# Exploring an antibody interface with S100-A10

Our target is protein S100-A10 from Colubroidea: MPSQLEHAMETVMFTFHKFAGDKNYLTKEDLRVLMEKEVPGYMENQKDPMAIDRIMKNLEECRDGKISFEGYLSLFAGLTNGCNEYYIKKMKPTGKKF

Our starting antibody Fv, numbered sequentially along each chain, is: VH: DVQLQESGPGLVKPSQSLSLTCSVTGYPSRDFFIMNWIRQFPGNKLEWMGYINFLGKTRYNPSLKNRVSITRDTSKNQFFLKLNSVTAEDTARYYCTRNDVGGVYWGQGTLVTVSA VL: DIVMTQSQKFMSTSVGDRVSITCKASQNVNDYLAWYQQKPGQSPKLLIYSASKRETGVPDRFTGSGSGTDFTLTINNMKSEDLADYFCQQDRSFPFTFGAGTKLELK

Backbone model:
């Protein structure tokens, strides 16, 4: 049986292919739909409607309008950094478990 | 209110190294950022020097012939520029800039003069 | 390197006018084109990104158009606070490069 971490990694991989389809990359519109459907909590915290444009542009591979699977992993690094900073700042000093 | 402040010596002698610090305040979005260094020469020409992104990956302008390095201290939210072997042609106003999910921000710039 | 050419170094204009500033890239940059405004004694300020999208807080009298190699920044109903230097920048290819700028002046 896969571990919980291995299952999460499979979910990340399958999510990419769900939105990338047979072309094996995400366009800006694919990324928008992915973010709205799969990370709506993050999207609700964004004040600027152009946030997707800024995210796409700051993922290095967006220069040709395409995000490969490796670029998509950079997306999760950014999101995970945000979660980790919240944990360190707000949760870790209190000793609370998830 | 995201704010960027450049600091460092205003005068550097030829052949020495220029070292600048960019301090970021005002609770910037920490997701997906890019920090650039851009300089403006006398006569207003702008030159992109390089960047460091949220993963610590760097890119440099080849025109600087490997004289440039950009680093960070994430605990202090500071970013650094080092430019080696400077000449009078490196005299410029040096800006740090930040692109993140919240927007695009520029520091006020710091003047660096390279003179004997 | 991609050379960004702003053929007009200076442009004379009047309040209320429609002003068009041009920028030409030496190679195709798709829509990876930004416009910056710089007033005396200030740092550059982003106006337009992705050729045509206004940055937050930029008045709608500023419009960007074009793609590929030929780009235009248009200021409708010119105001005195719009007197500044304007720079285009491509961010399609490394190194990122800027035009030499266009200075708007009163007639």
């Amino acid at each position: 049986m896969p571990s919980q971490l291995e299952h999460a990694m499979e979910t990340v991989m399958f999510t990419f292919h769900k939105f990338a389809g047979d072309k094996n990359y995400l366009t800006k519109e694919d990324l928008r739909v992915l973010m709205e459907k799969e990370v709506p909590g993050y999207m609700e915290n964004q004040k600027d409607p152009m946030a997707i444009d800024r995210i796409m542009k700051n993922l290095e591979e967006c220069r040709d309008g395409k995000i490969s699977f490796e670029g998509y992993l950079s997306l999760f690094a950014g999101l995970t950094n945000g979660c980790n900073e919240y944990y360190i700042k707000k949760m870790k000093p209190t000793g609370k478990k998830f | 209110d995201v704010q960027l402040q450049e600091s460092g010596p205003g005068l550097v002698k030829p052949s020495q190294s220029l070292s600048l610090t960019c301090s970021v305040t005002g609770y910037p979005s920490r997701d997906f950022f890019i920090m650039n260094w851009i300089r403006q020469f006398p006569g207003n020409k702008l030159e992109w020097m390089g960047y460091i992104n949220f993963l610590g990956k760097t890119r440099y302008n080849p025109s600087l012939k490997n004289r440039v390095s950009i680093t960070r201290d994430t605990s202090k939210n500071q970013f650094f520029l080092k430019l080696n072997s400077v000449t009078a042609e490196d005299t410029a106003r040096y800006y740090c800039t930040r692109n993140d999910v919240g927007g695009v921000y520029w520091g006020q710039g710091t003047l660096v003069t390279v003179s004997a | 390197d991609i050379v960004m050419t702003q053929s007009q170094k200076f442009m004379s204009t009047s309040v209320g006018d429609r002003v068009s500033i041009t920028c030409k890239a030496s190679q195709n940059v798709n829509d990876y084109l930004a416009w910056y405004q710089q007033k005396p004694g200030q740092s550059p300020k982003l106006l337009i990104y992705s050729a045509s999208k206004r940055e937050t807080g930029v008045p709608d009298r500023f419009t960007g158009s074009g793609s590929g190699t030929d780009f235009t920044l248009t200021i409708n109903n010119m105001k005195s606070e719009d007197l500044a230097d304007y720079f285009c920048q491509q961010d399609r290819s490394f190194p990122f490069t800027f035009g030499a700028g266009t200075k708007l002046e009163l007639k």

Nothing here has been measured at the bench: the structures and the effects on binding are all computed.

## The VH CDR1 edge and the VL framework

We begin with aspartate in place of VH Ser29, which has no steady contact with the target. With this mutation, affinity is predicted to stay put, so the starting design remains our incumbent, the best so far. The aspartate only grazes the target's Tyr42 and Gln46, probably too lightly to matter.

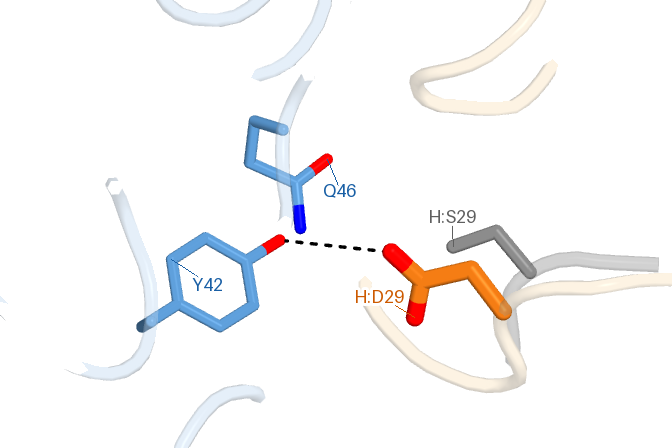
Aspartate in place of VH Ser29 is shown near Tyr42 and Gln46, with the old side chain gray, the new one orange and the target's residues blue. The close-ups each come from a single predicted structure, whose polar contacts are dashed; the text counts only contacts that most of the models share.

Next comes proline in place of VL Tyr49, a framework residue resting against target Met50. Flag this one as tighter in the prediction; it becomes the incumbent. Proline keeps the Met50 contact and adds a backbone hydrogen bond with target Lys57. Target Glu60 also changes partners, leaving VH Lys57 for VL Tyr32, and VH Phe54 loses target Leu59. The benefit may therefore come from a wider resettling of the interface.

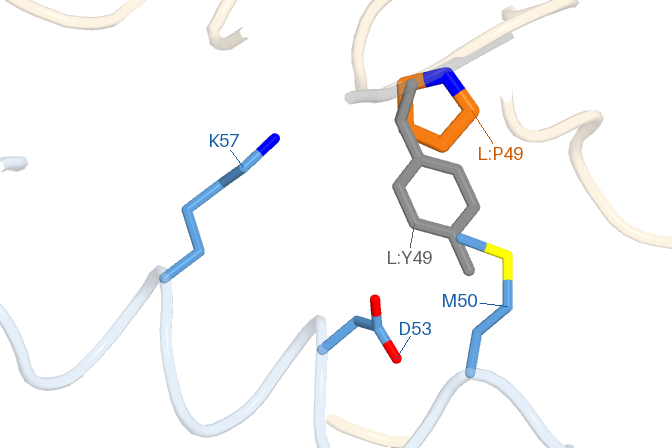
Proline in place of VL Tyr49 is shown with target Met50, Asp53 and Lys57.

Now consider tyrosine in place of VH Asp31, which lies against target Tyr42 and hydrogen bonds to it. The predicted effect on binding is strongly detrimental. The new ring gives up Tyr42 for target Asn81, while VH Phe54 loses target Gly78 and VH Val101 loses target Ala51. In this version of the loop, fitting the ring seems to disturb the surrounding packing.

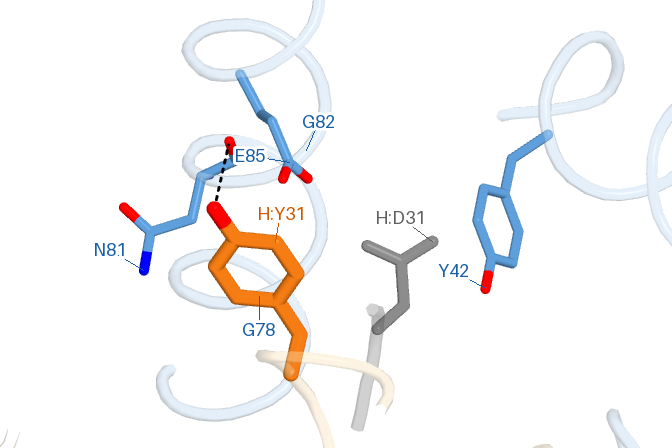
Tyrosine in place of VH Asp31 is shown with target Tyr42, Gly78, Asn81, Gly82 and Glu85.

## VL CDR3 and the basic patch

Our next step puts glutamate in place of VL Asp91, which forms salt bridges with target Lys57 and Arg63, plus a backbone hydrogen bond with Arg63. Following this mutation, the antibody is expected to bind about as tightly as the incumbent, which stays. Glutamate loses the Arg63 salt bridge but keeps the other interactions and leans against Lys57, apparently an even trade.

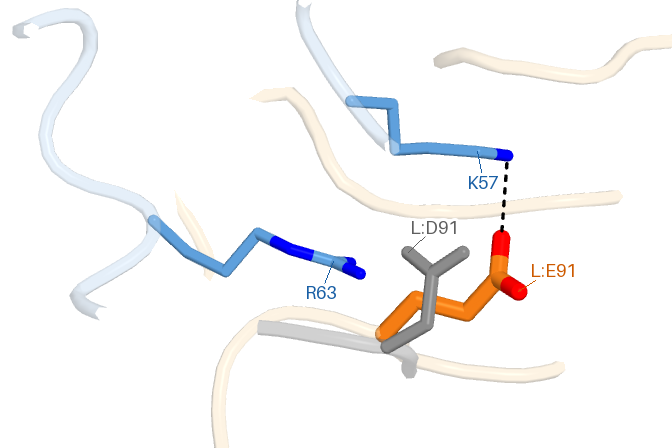
Glutamate in place of VL Asp91 is shown with target Lys57 and Arg63.

Next door, we have lysine in place of VL Arg92, which just brushes target Cys62 and Arg63. If I had to sum up the prediction in a word, it would be neutral, so arginine stays. Lysine does hydrogen bond to the backbone of target Arg63, but that may only repay the cost of restraining a flexible side chain.

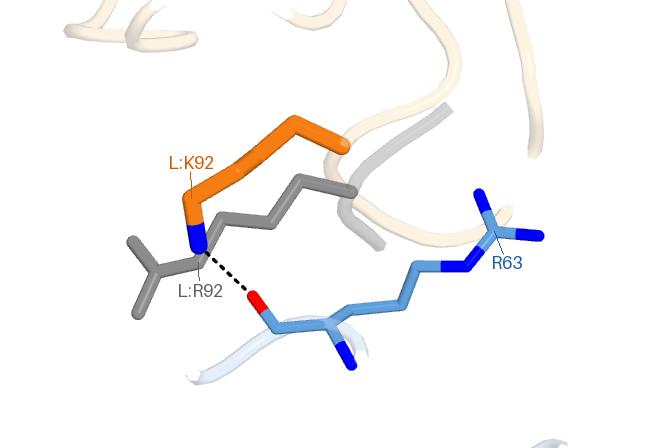
Lysine in place of VL Arg92 is shown with target Arg63.

What about serine in place of VL Asp91, the acid paired with target Lys57 and Arg63? In that event, affinity is predicted to decrease. Serine keeps the backbone hydrogen bond but cannot form salt bridges, and several VH contacts shift. Since glutamate is tolerated here, the missing negative charge is the likely cause.

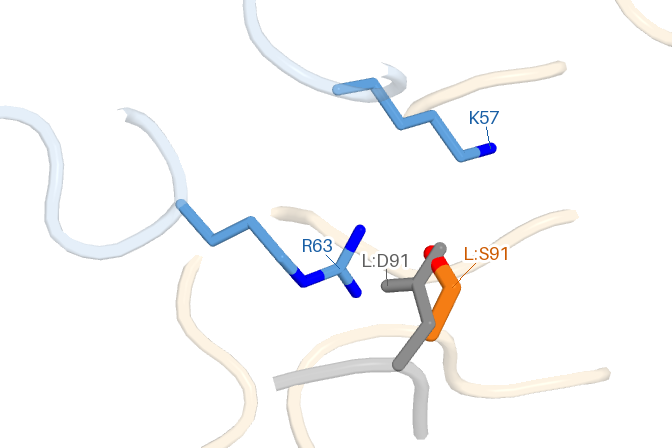
Serine in place of VL Asp91 is shown with target Lys57 and Arg63.

## The VH loops against the target's helices

We return to CDR1 for asparagine in place of VH Asp31, the partner of target Tyr42. Flag this as probably indistinguishable from the incumbent in predicted binding; it is not carried forward. Asparagine leaves Tyr42, settles against target Gly78, and hydrogen bonds to that residue's backbone and to target Asn81. Meanwhile VH Phe54 loses Gly78, and VH Arg30 comes near the like charge of target Lys89. Gains and losses seem to cancel.

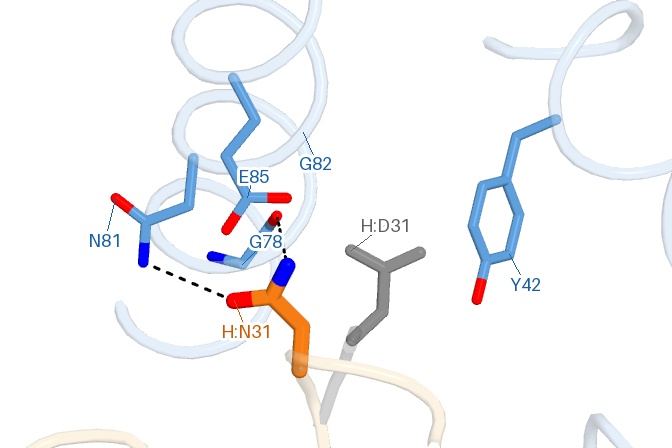
Asparagine in place of VH Asp31 is shown with target Tyr42, Gly78, Asn81, Gly82 and Glu85.

Then comes tyrosine in place of VH Ile34, which sits against target Asn58. The computed effect on binding is detrimental. Tyrosine still touches Asn58, but the backbone hydrogen bond between VH Asn99 and that target residue disappears. I suspect the larger ring crowds the arrangement that supports it.

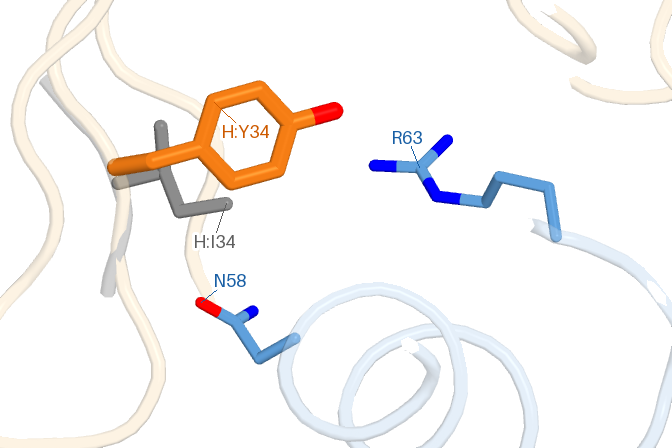
Tyrosine in place of VH Ile34 is shown with target Asn58 and Arg63.

This step combines leucine in place of VH Phe32 with alanine in place of VH Val101. The phenylalanine occupies a hydrophobic patch made of target Ile55, Leu59, Leu75, Gly78 and Leu79; the valine, in CDR3, touches target Gln46, Ala51 and Ile55. Following these mutations, the antibody is expected to bind more tightly, and both join the incumbent.

Leucine keeps Ile55, Leu75 and Gly78, alanine keeps Gln46 and Ile55, and their backbone hydrogen bonds with target Asn58 and Arg54 survive. VH Phe54 regains target Leu59, and VL Thr56 reaches target Asp48. Smaller side chains may let the surfaces seat better, though this step cannot divide the credit between them.

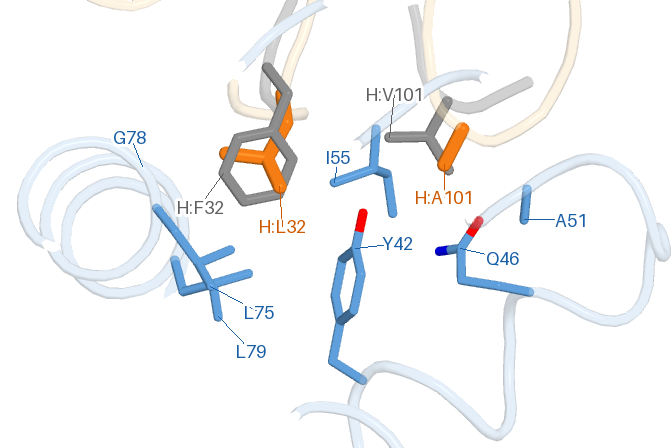
Leucine in place of VH Phe32 and alanine in place of VH Val101 are shown with target Tyr42, Gln46, Ala51, Ile55, Leu75, Gly78 and Leu79.

Now take tyrosine in place of VH Asp31 together with phenylalanine in place of VH Leu32. In this incumbent the aspartate has no steady contact, while the leucine touches target Ile55, Leu75 and Gly78. My word for the predicted binding is worse, and by a wide margin. Yet tyrosine meets target Tyr42, Gly78, Leu79 and Gly82, and phenylalanine adds target Tyr42, Leu59 and Leu79. The neighboring rings may be competing for the same surface, so extra contact need not mean a better fit.

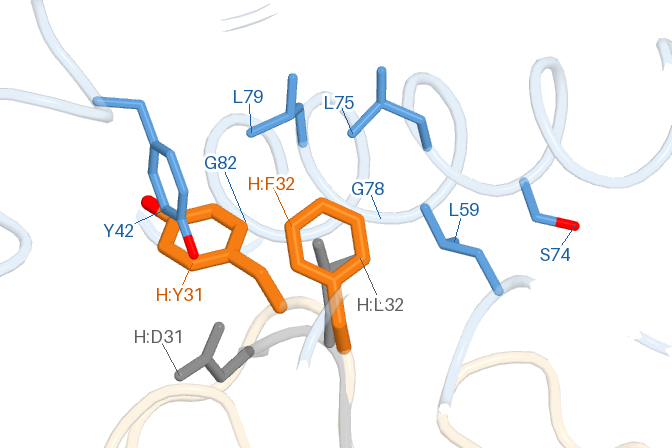
Tyrosine in place of VH Asp31 and phenylalanine in place of VH Leu32 are shown with target Tyr42, Leu59, Ser74, Leu75, Gly78, Leu79 and Gly82.

Suppose we pair tyrosine in place of VH Asp31 with aspartate in place of VH Ser29, where neither old residue has a steady contact. In that event, predicted affinity stays about where it is, and we keep the incumbent. Tyrosine now rests on target Gly82, aspartate skims target Tyr42, Asn45 and Gln46, and VL Lys53 loses its packing against target Asp53. The cost of this tyrosine seems to depend on its surroundings, but we cannot say whether the new aspartate or the earlier mutations make it tolerable.

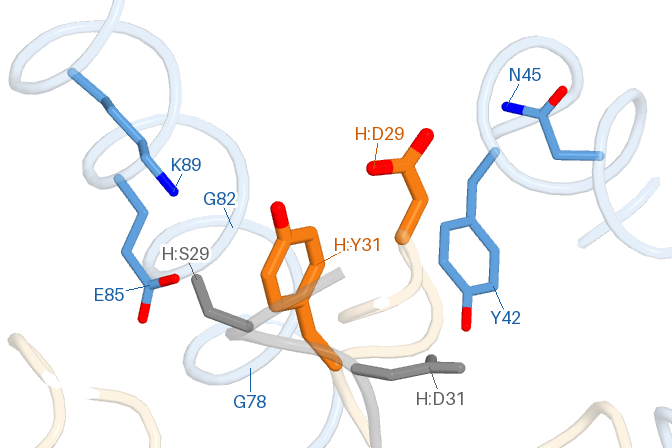
Tyrosine in place of VH Asp31 and aspartate in place of VH Ser29 are shown with target Tyr42, Asn45, Gly78, Gly82, Glu85 and Lys89.

## The basic and hydrophobic patches

We revisit glutamate in place of VL Asp91, which still bridges target Lys57 and Arg63 and now also packs against that lysine. Flag this as a predicted tie, leaving aspartate in the incumbent. Glutamate retains the Lys57 salt bridge and the backbone bond with Arg63, and VH Asn99 gains a hydrogen bond to target Asn58. Again, either acid appears to serve.

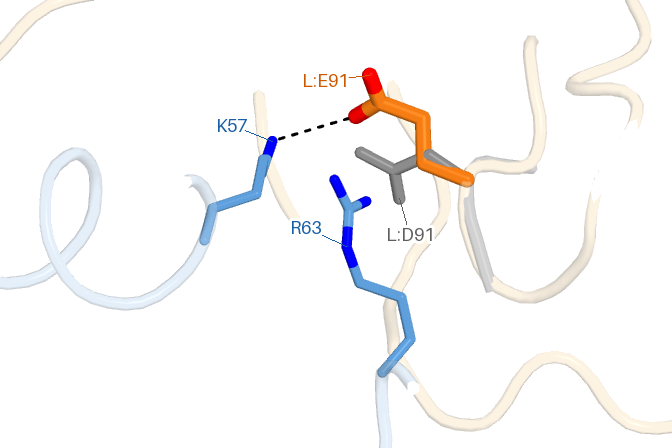
Glutamate in place of VL Asp91 is shown beside target Lys57 and Arg63.

Now combine glutamate in place of VL Asp91, at that basic patch, with phenylalanine in place of VH Leu32, which touches target Ile55, Leu75 and Gly78. The modelled effect on binding is detrimental. Glutamate behaves as before, the ring spreads onto target Tyr42, Leu59 and Leu79, and VL Pro49 loses its backbone bond with target Lys57. Because glutamate alone is neutral, suspicion falls on the phenylalanine, whose bulk may shift how the antibody sits.

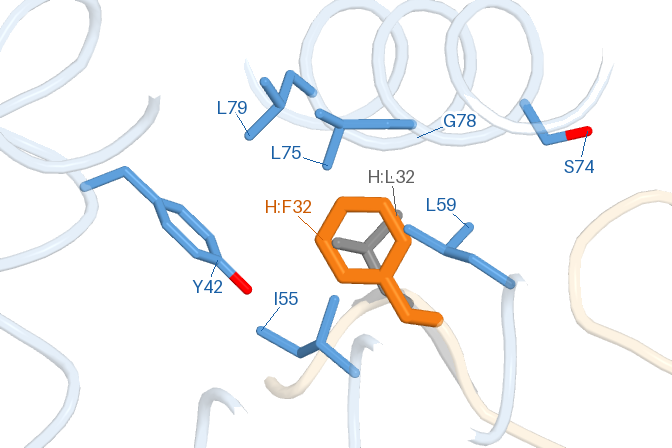
Phenylalanine in place of VH Leu32 is shown with target Tyr42, Ile55, Leu59, Ser74, Leu75, Gly78 and Leu79.

## VH CDR3 and the CDR1 edge

Here is isoleucine in place of VH Ala101, which contacts target Gln46 and Ile55 and has a backbone hydrogen bond with target Arg54. Following this mutation, the antibody is expected to bind less tightly. Isoleucine keeps all of that and adds target Tyr42 and Ala51, while VH Asp31 also meets Tyr42. The contacts alone do not explain the loss, though space may be tight for a branched side chain.

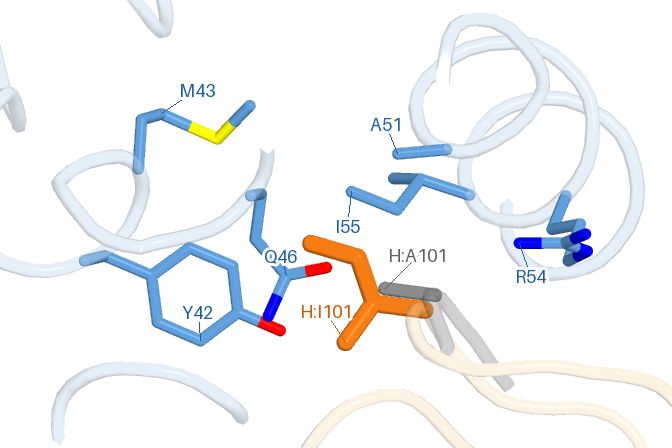
Isoleucine in place of VH Ala101 is shown with target Tyr42, Met43, Gln46, Ala51, Arg54 and Ile55.

We come back to aspartate in place of VH Ser29, still without a steady partner. In a word, the prediction is neutral, and serine stays. The aspartate finds no lasting contact either, which is probably why it makes no difference.

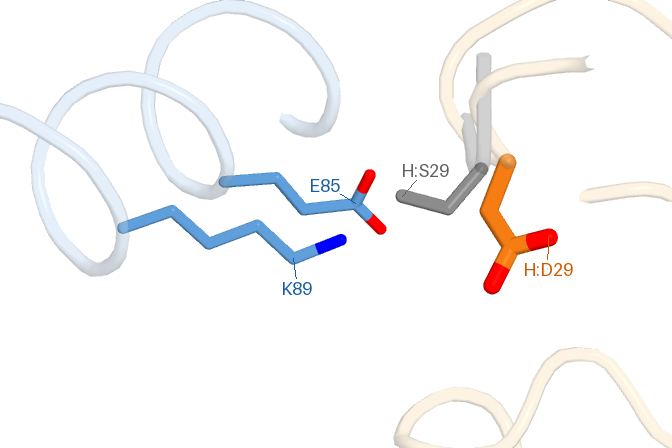
Aspartate in place of VH Ser29 is shown with target Glu85 and Lys89.

Now take serine in place of VH Asn99, which has a backbone hydrogen bond with target Asn58. With this mutation, affinity is predicted to increase, giving us a new incumbent. Serine makes the same bond, so the contacts offer no explanation. A smaller side chain might simply ease the fit of the loop.

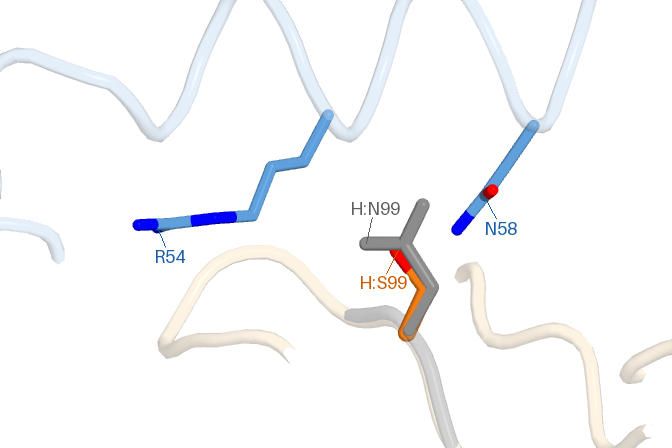
Serine in place of VH Asn99 is shown with target Arg54 and Asn58.

## The whole interface

The best design overall carries VL Pro49 with VH Leu32, Ser99 and Ala101, and it is predicted to bind far better than the starting antibody, with a confidently modelled interface.

Its sequence is: VH: DVQLQESGPGLVKPSQSLSLTCSVTGYPSRDLFIMNWIRQFPGNKLEWMGYINFLGKTRYNPSLKNRVSITRDTSKNQFFLKLNSVTAEDTARYYCTRSDAGGVYWGQGTLVTVSA VL: DIVMTQSQKFMSTSVGDRVSITCKASQNVNDYLAWYQQKPGQSPKLLIPSASKRETGVPDRFTGSGSGTDFTLTINNMKSEDLADYFCQQDRSFPFTFGAGTKLELK

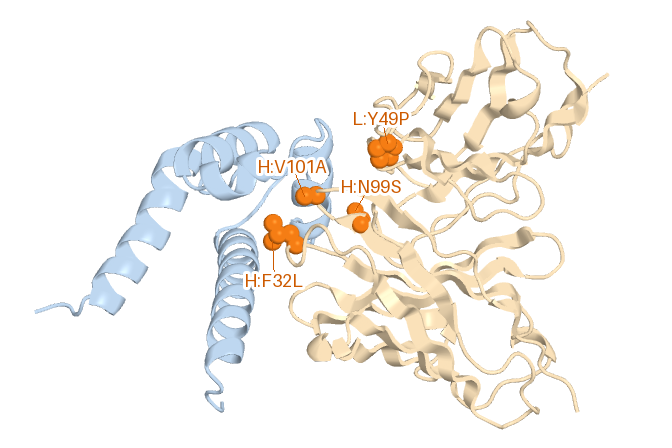
The whole final complex is shown with the target pale blue, the binder pale orange and the side chains that differ from the start as orange spheres.

So what does this target want? On the hydrophobic patch around its Ile55, Leu75 and Leu79, the predictions favor modest side chains: leucine over phenylalanine at VH 32, and alanine over isoleucine at VH 101. Around target Asn58, they favor isoleucine at VH 34 and serine at VH 99, with the backbone hydrogen bonds intact.

On the charged side, they favor an acid at VL 91, facing target Lys57 and Arg63, and proline over tyrosine at VL 49. Other modelled contacts are never tested by mutation: VH Phe54 and Leu55 pack around target Ser74, VL Tyr32 engages target Glu60 and Arg63, and VH Arg30, VL Lys53 and VL Glu55 pair with target Glu85, Asp53 and Arg54, respectively.

The predictions are indifferent to aspartate at VH 29, asparagine at VH 31 and lysine at VL 92. They argue against removing the charge at VL 91, against tyrosine at VH 34, and most strongly against tyrosine at VH 31 beside phenylalanine at VH 32.